Our target was a putative SPP1-family phage head-tail adaptor from Bacillaceae, possibly a single domain of it: MKRRIQKPLHEVFNDGFLNYGKLTTQRNQARKRIGEVFAAEGKLAFKLMNAREEDYQMAGSMNASLDMKVKTPFPPGFQNVKKSSLKCKVNSILYDVITVDWDSSKRYLYFFLQEVGDLNE

Our starting point was this 77-residue minibinder: SAEQLRRLAEMKREVRREAAKLPGHEEVQDKAAMFFQVAGYAEQYARAGDDPELARFHFGDVENFNRRLIAFIRENQ

Folding the sequences together gives this model.
């Protein structure tokens, strides 16, 4: 594909939905920890992005493997979402959020995701 | 603005009407659902009214999405 100098004016977020949220501890009646369940806090339409070399390097410096990079609209109030330990679900697959980034104009979010496969594989 | 809200309502009606012509088409229905969410954010920014540039920006994204989605639906009829 030929390189072009363009300033994209607008985006189309039609590649799927992600659900962002946290894992919560699941306990039995004896209050013993038996697992974790994903608790969704929000849902965003996304555009799948091609990762750049610096994206893979950033993930590596955080001891993470970048499996997916997505762009979303900035939903009203996202600045109030607690970002620590954030998880995402995409197509029923759970991901760790390596980081979420946005610019000062709050137009878009960028999620950098590592699949939480079996952590022990 | 009130104008943005009127236009957003019109685009949502158009997408709803066109997508209903292909009720069993999963990709069309999924893309319509994504359109409605993005339009909802633009409505919230337009109603808040405290950042007209941001509202205009999100409105423009919805306009672009609307045109491309309607074209996609019609290609699949």

Let me walk you around the site. The binder's helix 2 lay across target strand residues D15 to F17 and K43 to A45, reaching to P73 through P76. Helix 3 faced the target's loop from H10 to N14, along with R107 and Y108. Every structure and binding effect I describe was inferred by computation, not observed. Each design made one change to the baseline, the best design up to that point. Changed residues are always the binder's, and the partners they touch are the target's.

We began with D61P in helix 3. The aspartate had hydrogen-bonded to H10, Y108 and the backbone of E11. Predicted affinity fell. Proline only grazed E11, and new contacts from the binder's H58 did not compensate. Losing those bonds probably hurt, and proline may also have strained the helix.

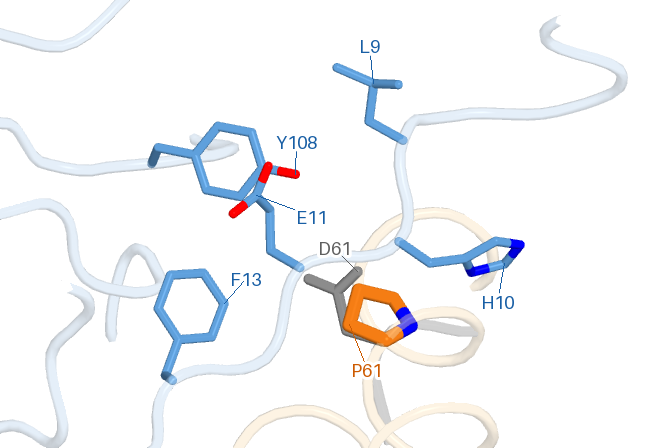
D61P near target H10, E11 and Y108, with the old side chain gray, the new one orange and target residues blue. Throughout, dashed lines are the polar contacts of just the one model drawn; the text goes by what most predictions agree on, which may be fewer bonds.

Over in helix 2, A33V enlarged an alanine that rested against F17. Here predicted affinity fell. Valine still touched F17, so the contacts offered no explanation, though its branched side chain generally suits helices less well.

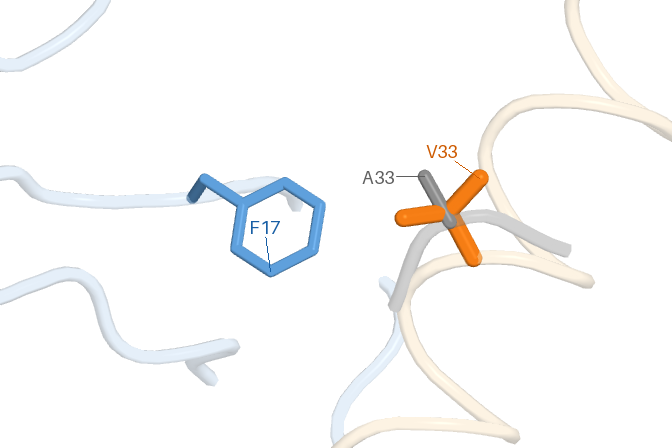
A33V beside target F17.

One turn along came Q37W. The glutamine had touched F17 and L44 and hydrogen-bonded to the backbones of K43 and A45. Predicted affinity rose, and this design became the baseline. Tryptophan lay against F17 and K43 and kept the K43 bond, while the binder's V38 gained contact with P73. This patch seemed to favor a sizeable hydrophobic side chain.

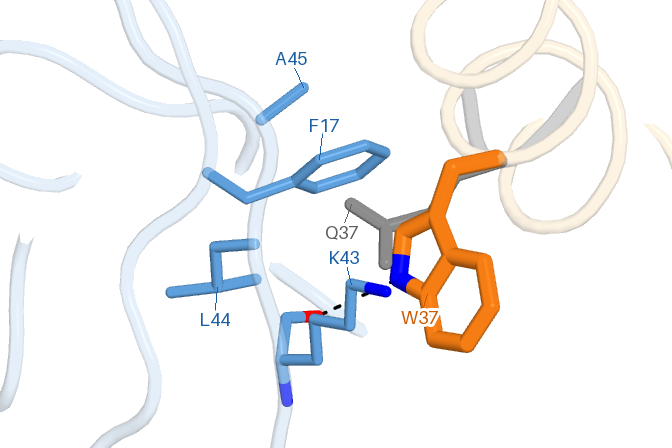
Q37W with target F17, K43, L44 and A45.

E53Q removed the charge from a helix 3 glutamate that just brushed R107. Predicted affinity held steady, so the change was not kept. Glutamine found no lasting partner, suggesting that the glutamate had contributed little.

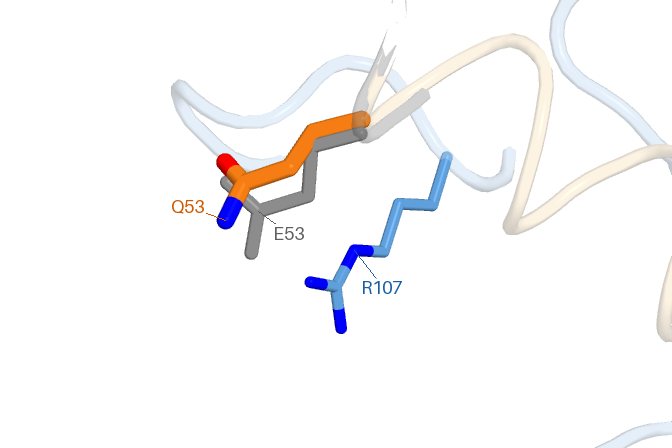
E53Q beside target R107.

Now consider M34S. This helix 2 methionine had stretched across N14, D15, G16, F17 and A45. With serine, predicted affinity fell sharply. The short side chain merely skimmed the surface, and the binder's W37 lost its bond to K43. Methionine had probably filled the space over G16, which has no side chain of its own.

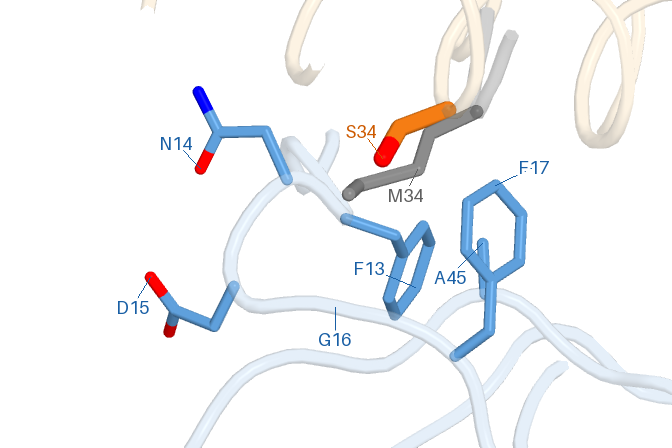
M34S with target F13 through F17 and A45.

L54F put an aromatic ring where a helix 3 leucine had leaned on R107. The result was a large fall in predicted affinity. Phenylalanine touched both K106 and R107, but helix 2 contacts shifted: the binder's W37 gained partners, while its V38 lost P73 and its Y41 lost K43 and L44. The ring may have altered how the whole binder sat.

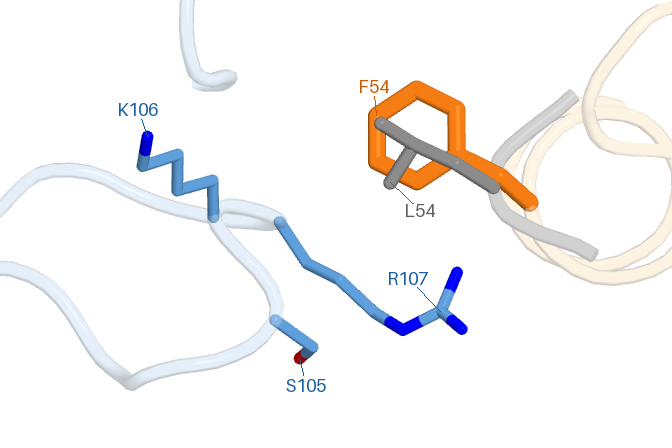
L54F with target S105, K106 and R107.

Farther along helix 3, F65V replaced a phenylalanine nestled against V12, F13 and N14. Predicted affinity fell steeply. The complex could not be modelled reliably, so I can only suggest that valine was too small to cover this loop.

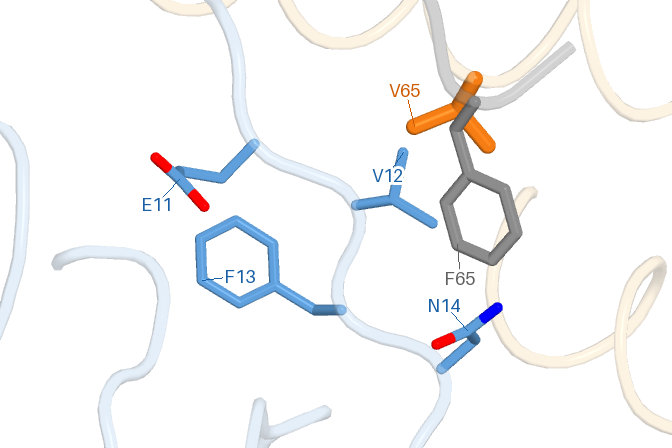
F65V with target E11 through N14.

M34L returned to the methionine spanning N14 to F17 and A45, swapping one hydrophobic residue for another. Predicted affinity fell a long way. No trustworthy arrangement emerged to show why. Taken with serine, the result hinted that methionine's slender, flexible reach mattered beyond its hydrophobicity.

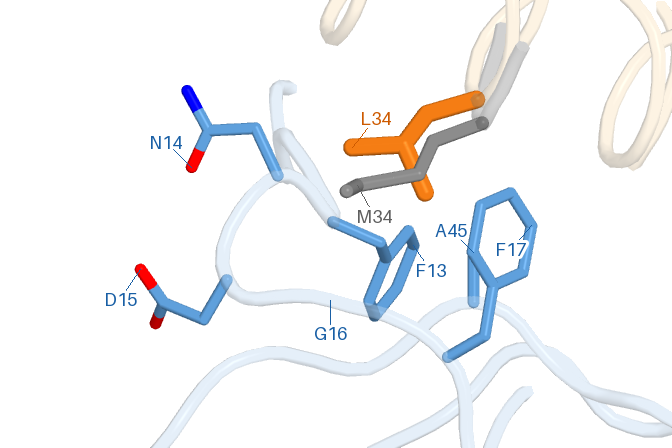
M34L with target F13 through F17 and A45.

With F65E, a charged side chain replaced the ring lying on V12, F13 and N14. There was a steep fall in predicted affinity. Glutamate kept V12 and hydrogen-bonded to the backbone of F13, but gave up the packing against F13 and N14. Like valine, it apparently could not replace a broad nonpolar face.

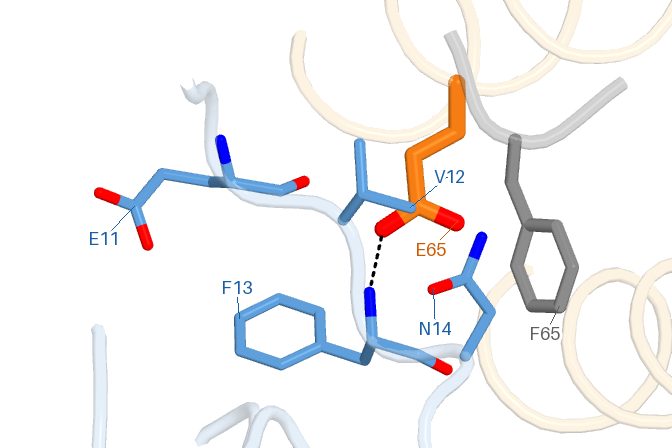
F65E with target E11 through N14.

L54W exchanged the leucine on R107 for tryptophan. Predicted affinity fell heavily. Tryptophan lost R107 and made only glancing contact with F74 and K106, and the binder's V38 again came away from P73. Both aromatic changes suggested that rigid bulk fitted poorly here.

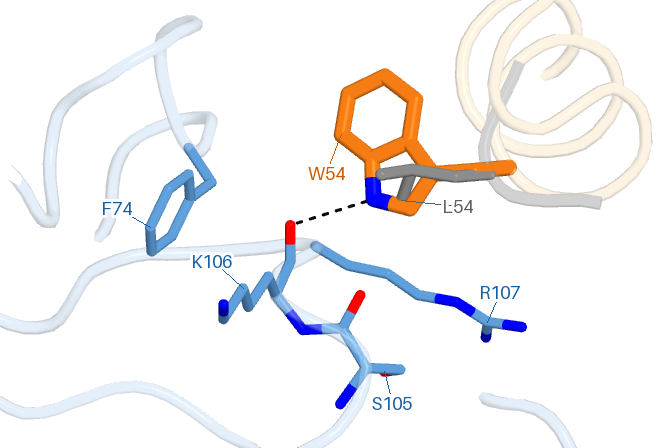
L54W with target F74 and S105 through R107.

Next was Q44M, at a helix 2 glutamine resting on P76. For this design, predicted affinity fell. Methionine still met P76, while the binder's V38 lost P73. Whether that small shift caused the fall was unclear.

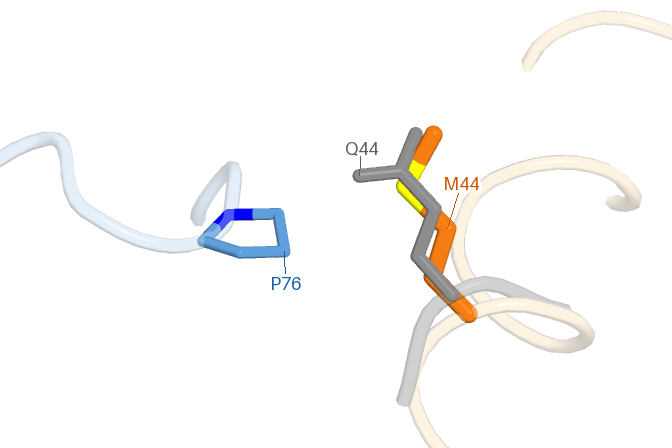
Q44M beside target P76.

F57E changed a helix 3 phenylalanine that sat among H10, R107 and Y108. Predicted affinity fell sharply, and the binder's placement was too uncertain to read contacts from. Any attraction to R107 presumably failed to make up for the missing ring.

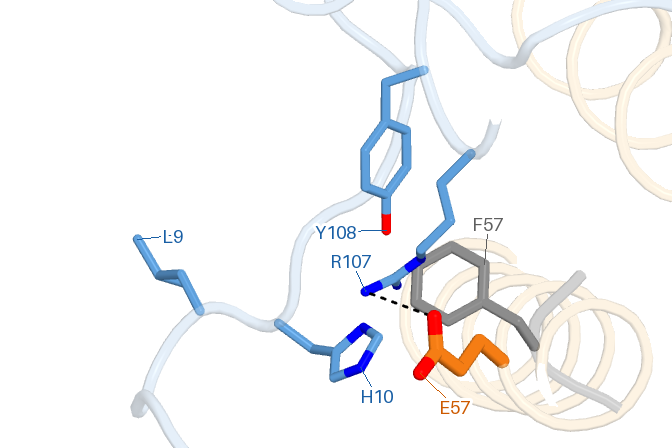
F57E with target H10, R107 and Y108.

W37L revisited the tryptophan that touched F17 and K43 and bonded to the K43 backbone. Predicted affinity was about the same, so tryptophan stayed. Leucine contacted F17, K43, L44 and A45 with no hydrogen bond, which supported the idea that hydrophobic coverage was what counted here.

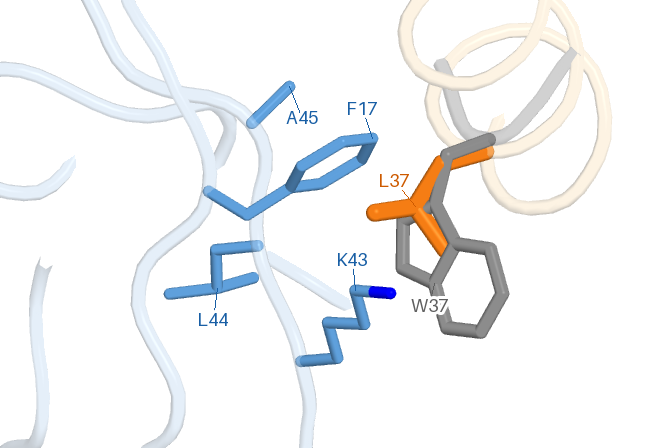
W37L with target F17, K43, L44 and A45.

Then came Y41I in helix 2. The tyrosine had hydrogen-bonded to the backbone of K43 and lain against L44, P75 and P76. Predicted affinity rose, giving a baseline with both Q37W and Y41I. Of those partners isoleucine kept only P75, while the binder's W37 picked up L44. Perhaps a smaller neighbor let the tryptophan settle better, though the contacts alone did not explain the gain.

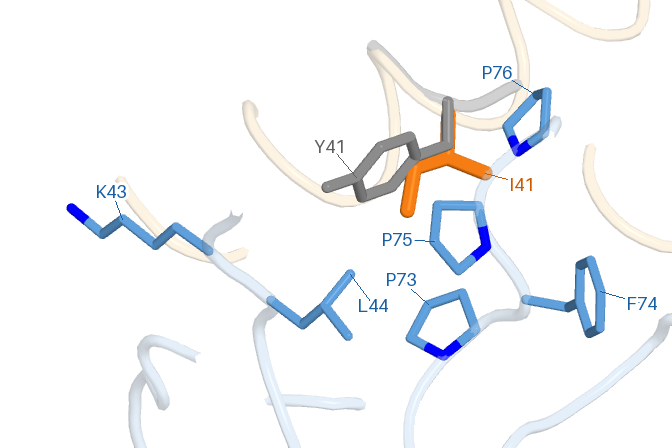
Y41I with target K43, L44 and P73 through P76.

F57H put histidine in place of the phenylalanine among H10, R107 and Y108. This left predicted affinity essentially unchanged, and the baseline stood. Histidine retained those partners and hydrogen-bonded to Y108 and, through its backbone, to H10. Set beside glutamate, it suggested that a flat ring was the important feature.

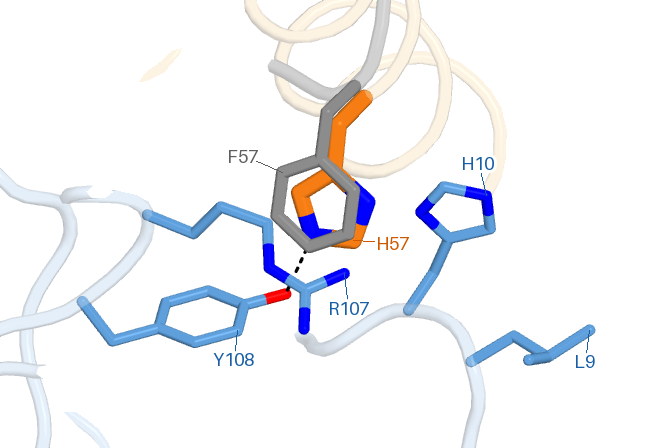
F57H with target H10, R107 and Y108.

L54R brought a positive charge to the leucine's place against R107. Predicted affinity stayed level, and leucine remained. Arginine lay along K106 instead and bonded to its backbone. Its flexibility may have let it fit where the aromatic rings had not.

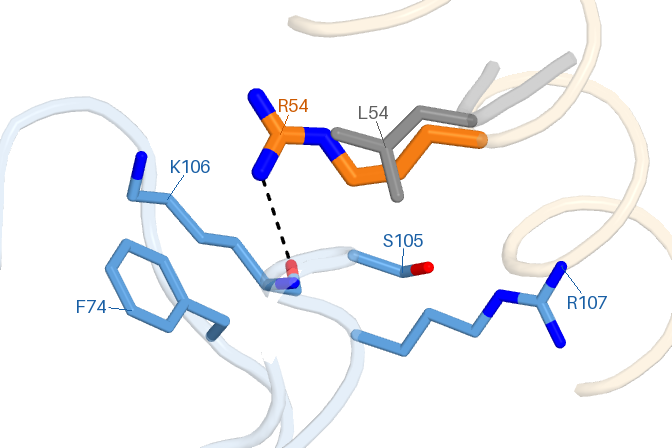
L54R with target F74 and S105 through R107.

Q44I placed isoleucine where glutamine touched P76. Predicted affinity hardly moved, so glutamine was retained. Isoleucine also touched P76. Neither hydrophobic replacement had helped, and that shared contact did not explain why methionine, tried on an earlier baseline, had fared worse.

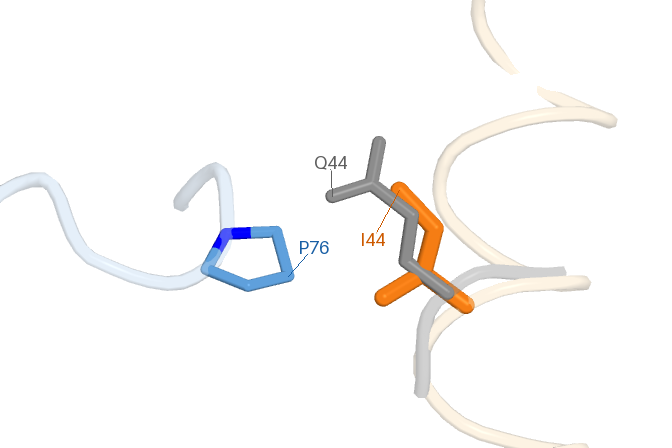
Q44I beside target P76.

N64L changed a helix 3 asparagine that lightly brushed H10, E11 and V12. Predicted affinity rose, and the change joined the baseline. Leucine packed against each of those residues, although the binder's W37 lost L44 and its R68 lost V12. Closer nonpolar contact with the loop probably outweighed the losses, perhaps helped by leucine's preference for helices.

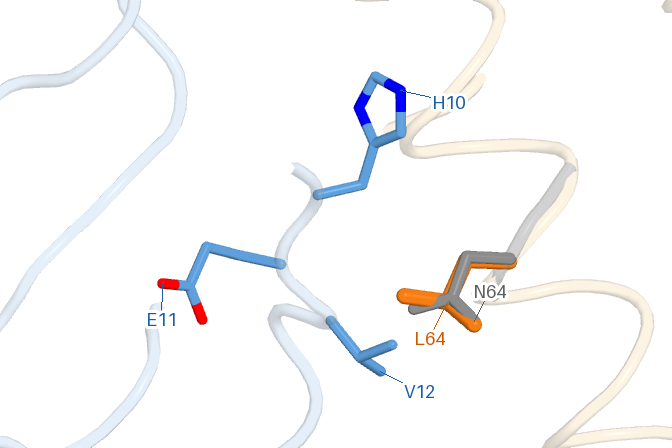
N64L with target H10, E11 and V12.

V38S put a small polar residue where a helix 2 valine met F13 and P73. Predicted affinity showed no clear change, and valine stayed. Serine only skimmed F13 and A45. The binder's W37 gained L44, A45 and P73, while its M34 lost D15, its I41 lost P73 and its F65 lost F13. These gains and losses may have cancelled.

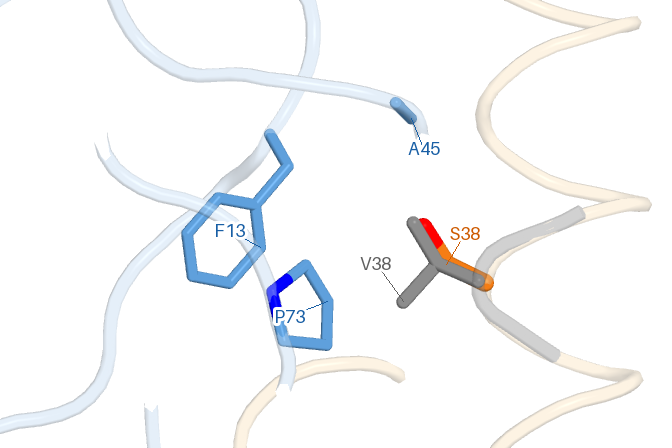
V38S with target F13, A45 and P73.

The best design therefore carried Q37W, Y41I and N64L. Its predicted affinity had risen far above the start, and its interface was modelled with confidence. Here is its sequence: SAEQLRRLAEMKREVRREAAKLPGHEEVQDKAAMFFWVAGIAEQYARAGDDPELARFHFGDVELFNRRLIAFIRENQ

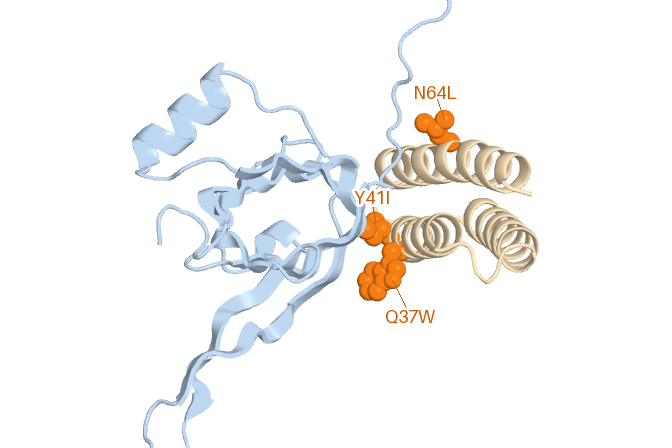
The final complex, with the target pale blue, the binder pale orange and the side chains from Q37W, Y41I and N64L as orange spheres.

So what did this target want from a binder? On helix 2, the predictions favored methionine at 34 over the target's N14 to F17, tryptophan or leucine at 37 against F17 and K43, and isoleucine over tyrosine at 41, beside P73 and P75. On helix 3, they favored a phenylalanine or histidine ring at 57 among H10, R107 and Y108, a hydrogen-bonding aspartate at 61, and leucine at 64 with phenylalanine at 65 covering the loop from H10 to N14.

The predictions tolerated serine at binder position 38, isoleucine at 44, glutamine at 53 and arginine at 54. They argued against valine at 33, methionine at 44 and proline at 61, and most strongly against serine or leucine at 34, aromatic bulk at 54, and giving up the ring at 57 or 65.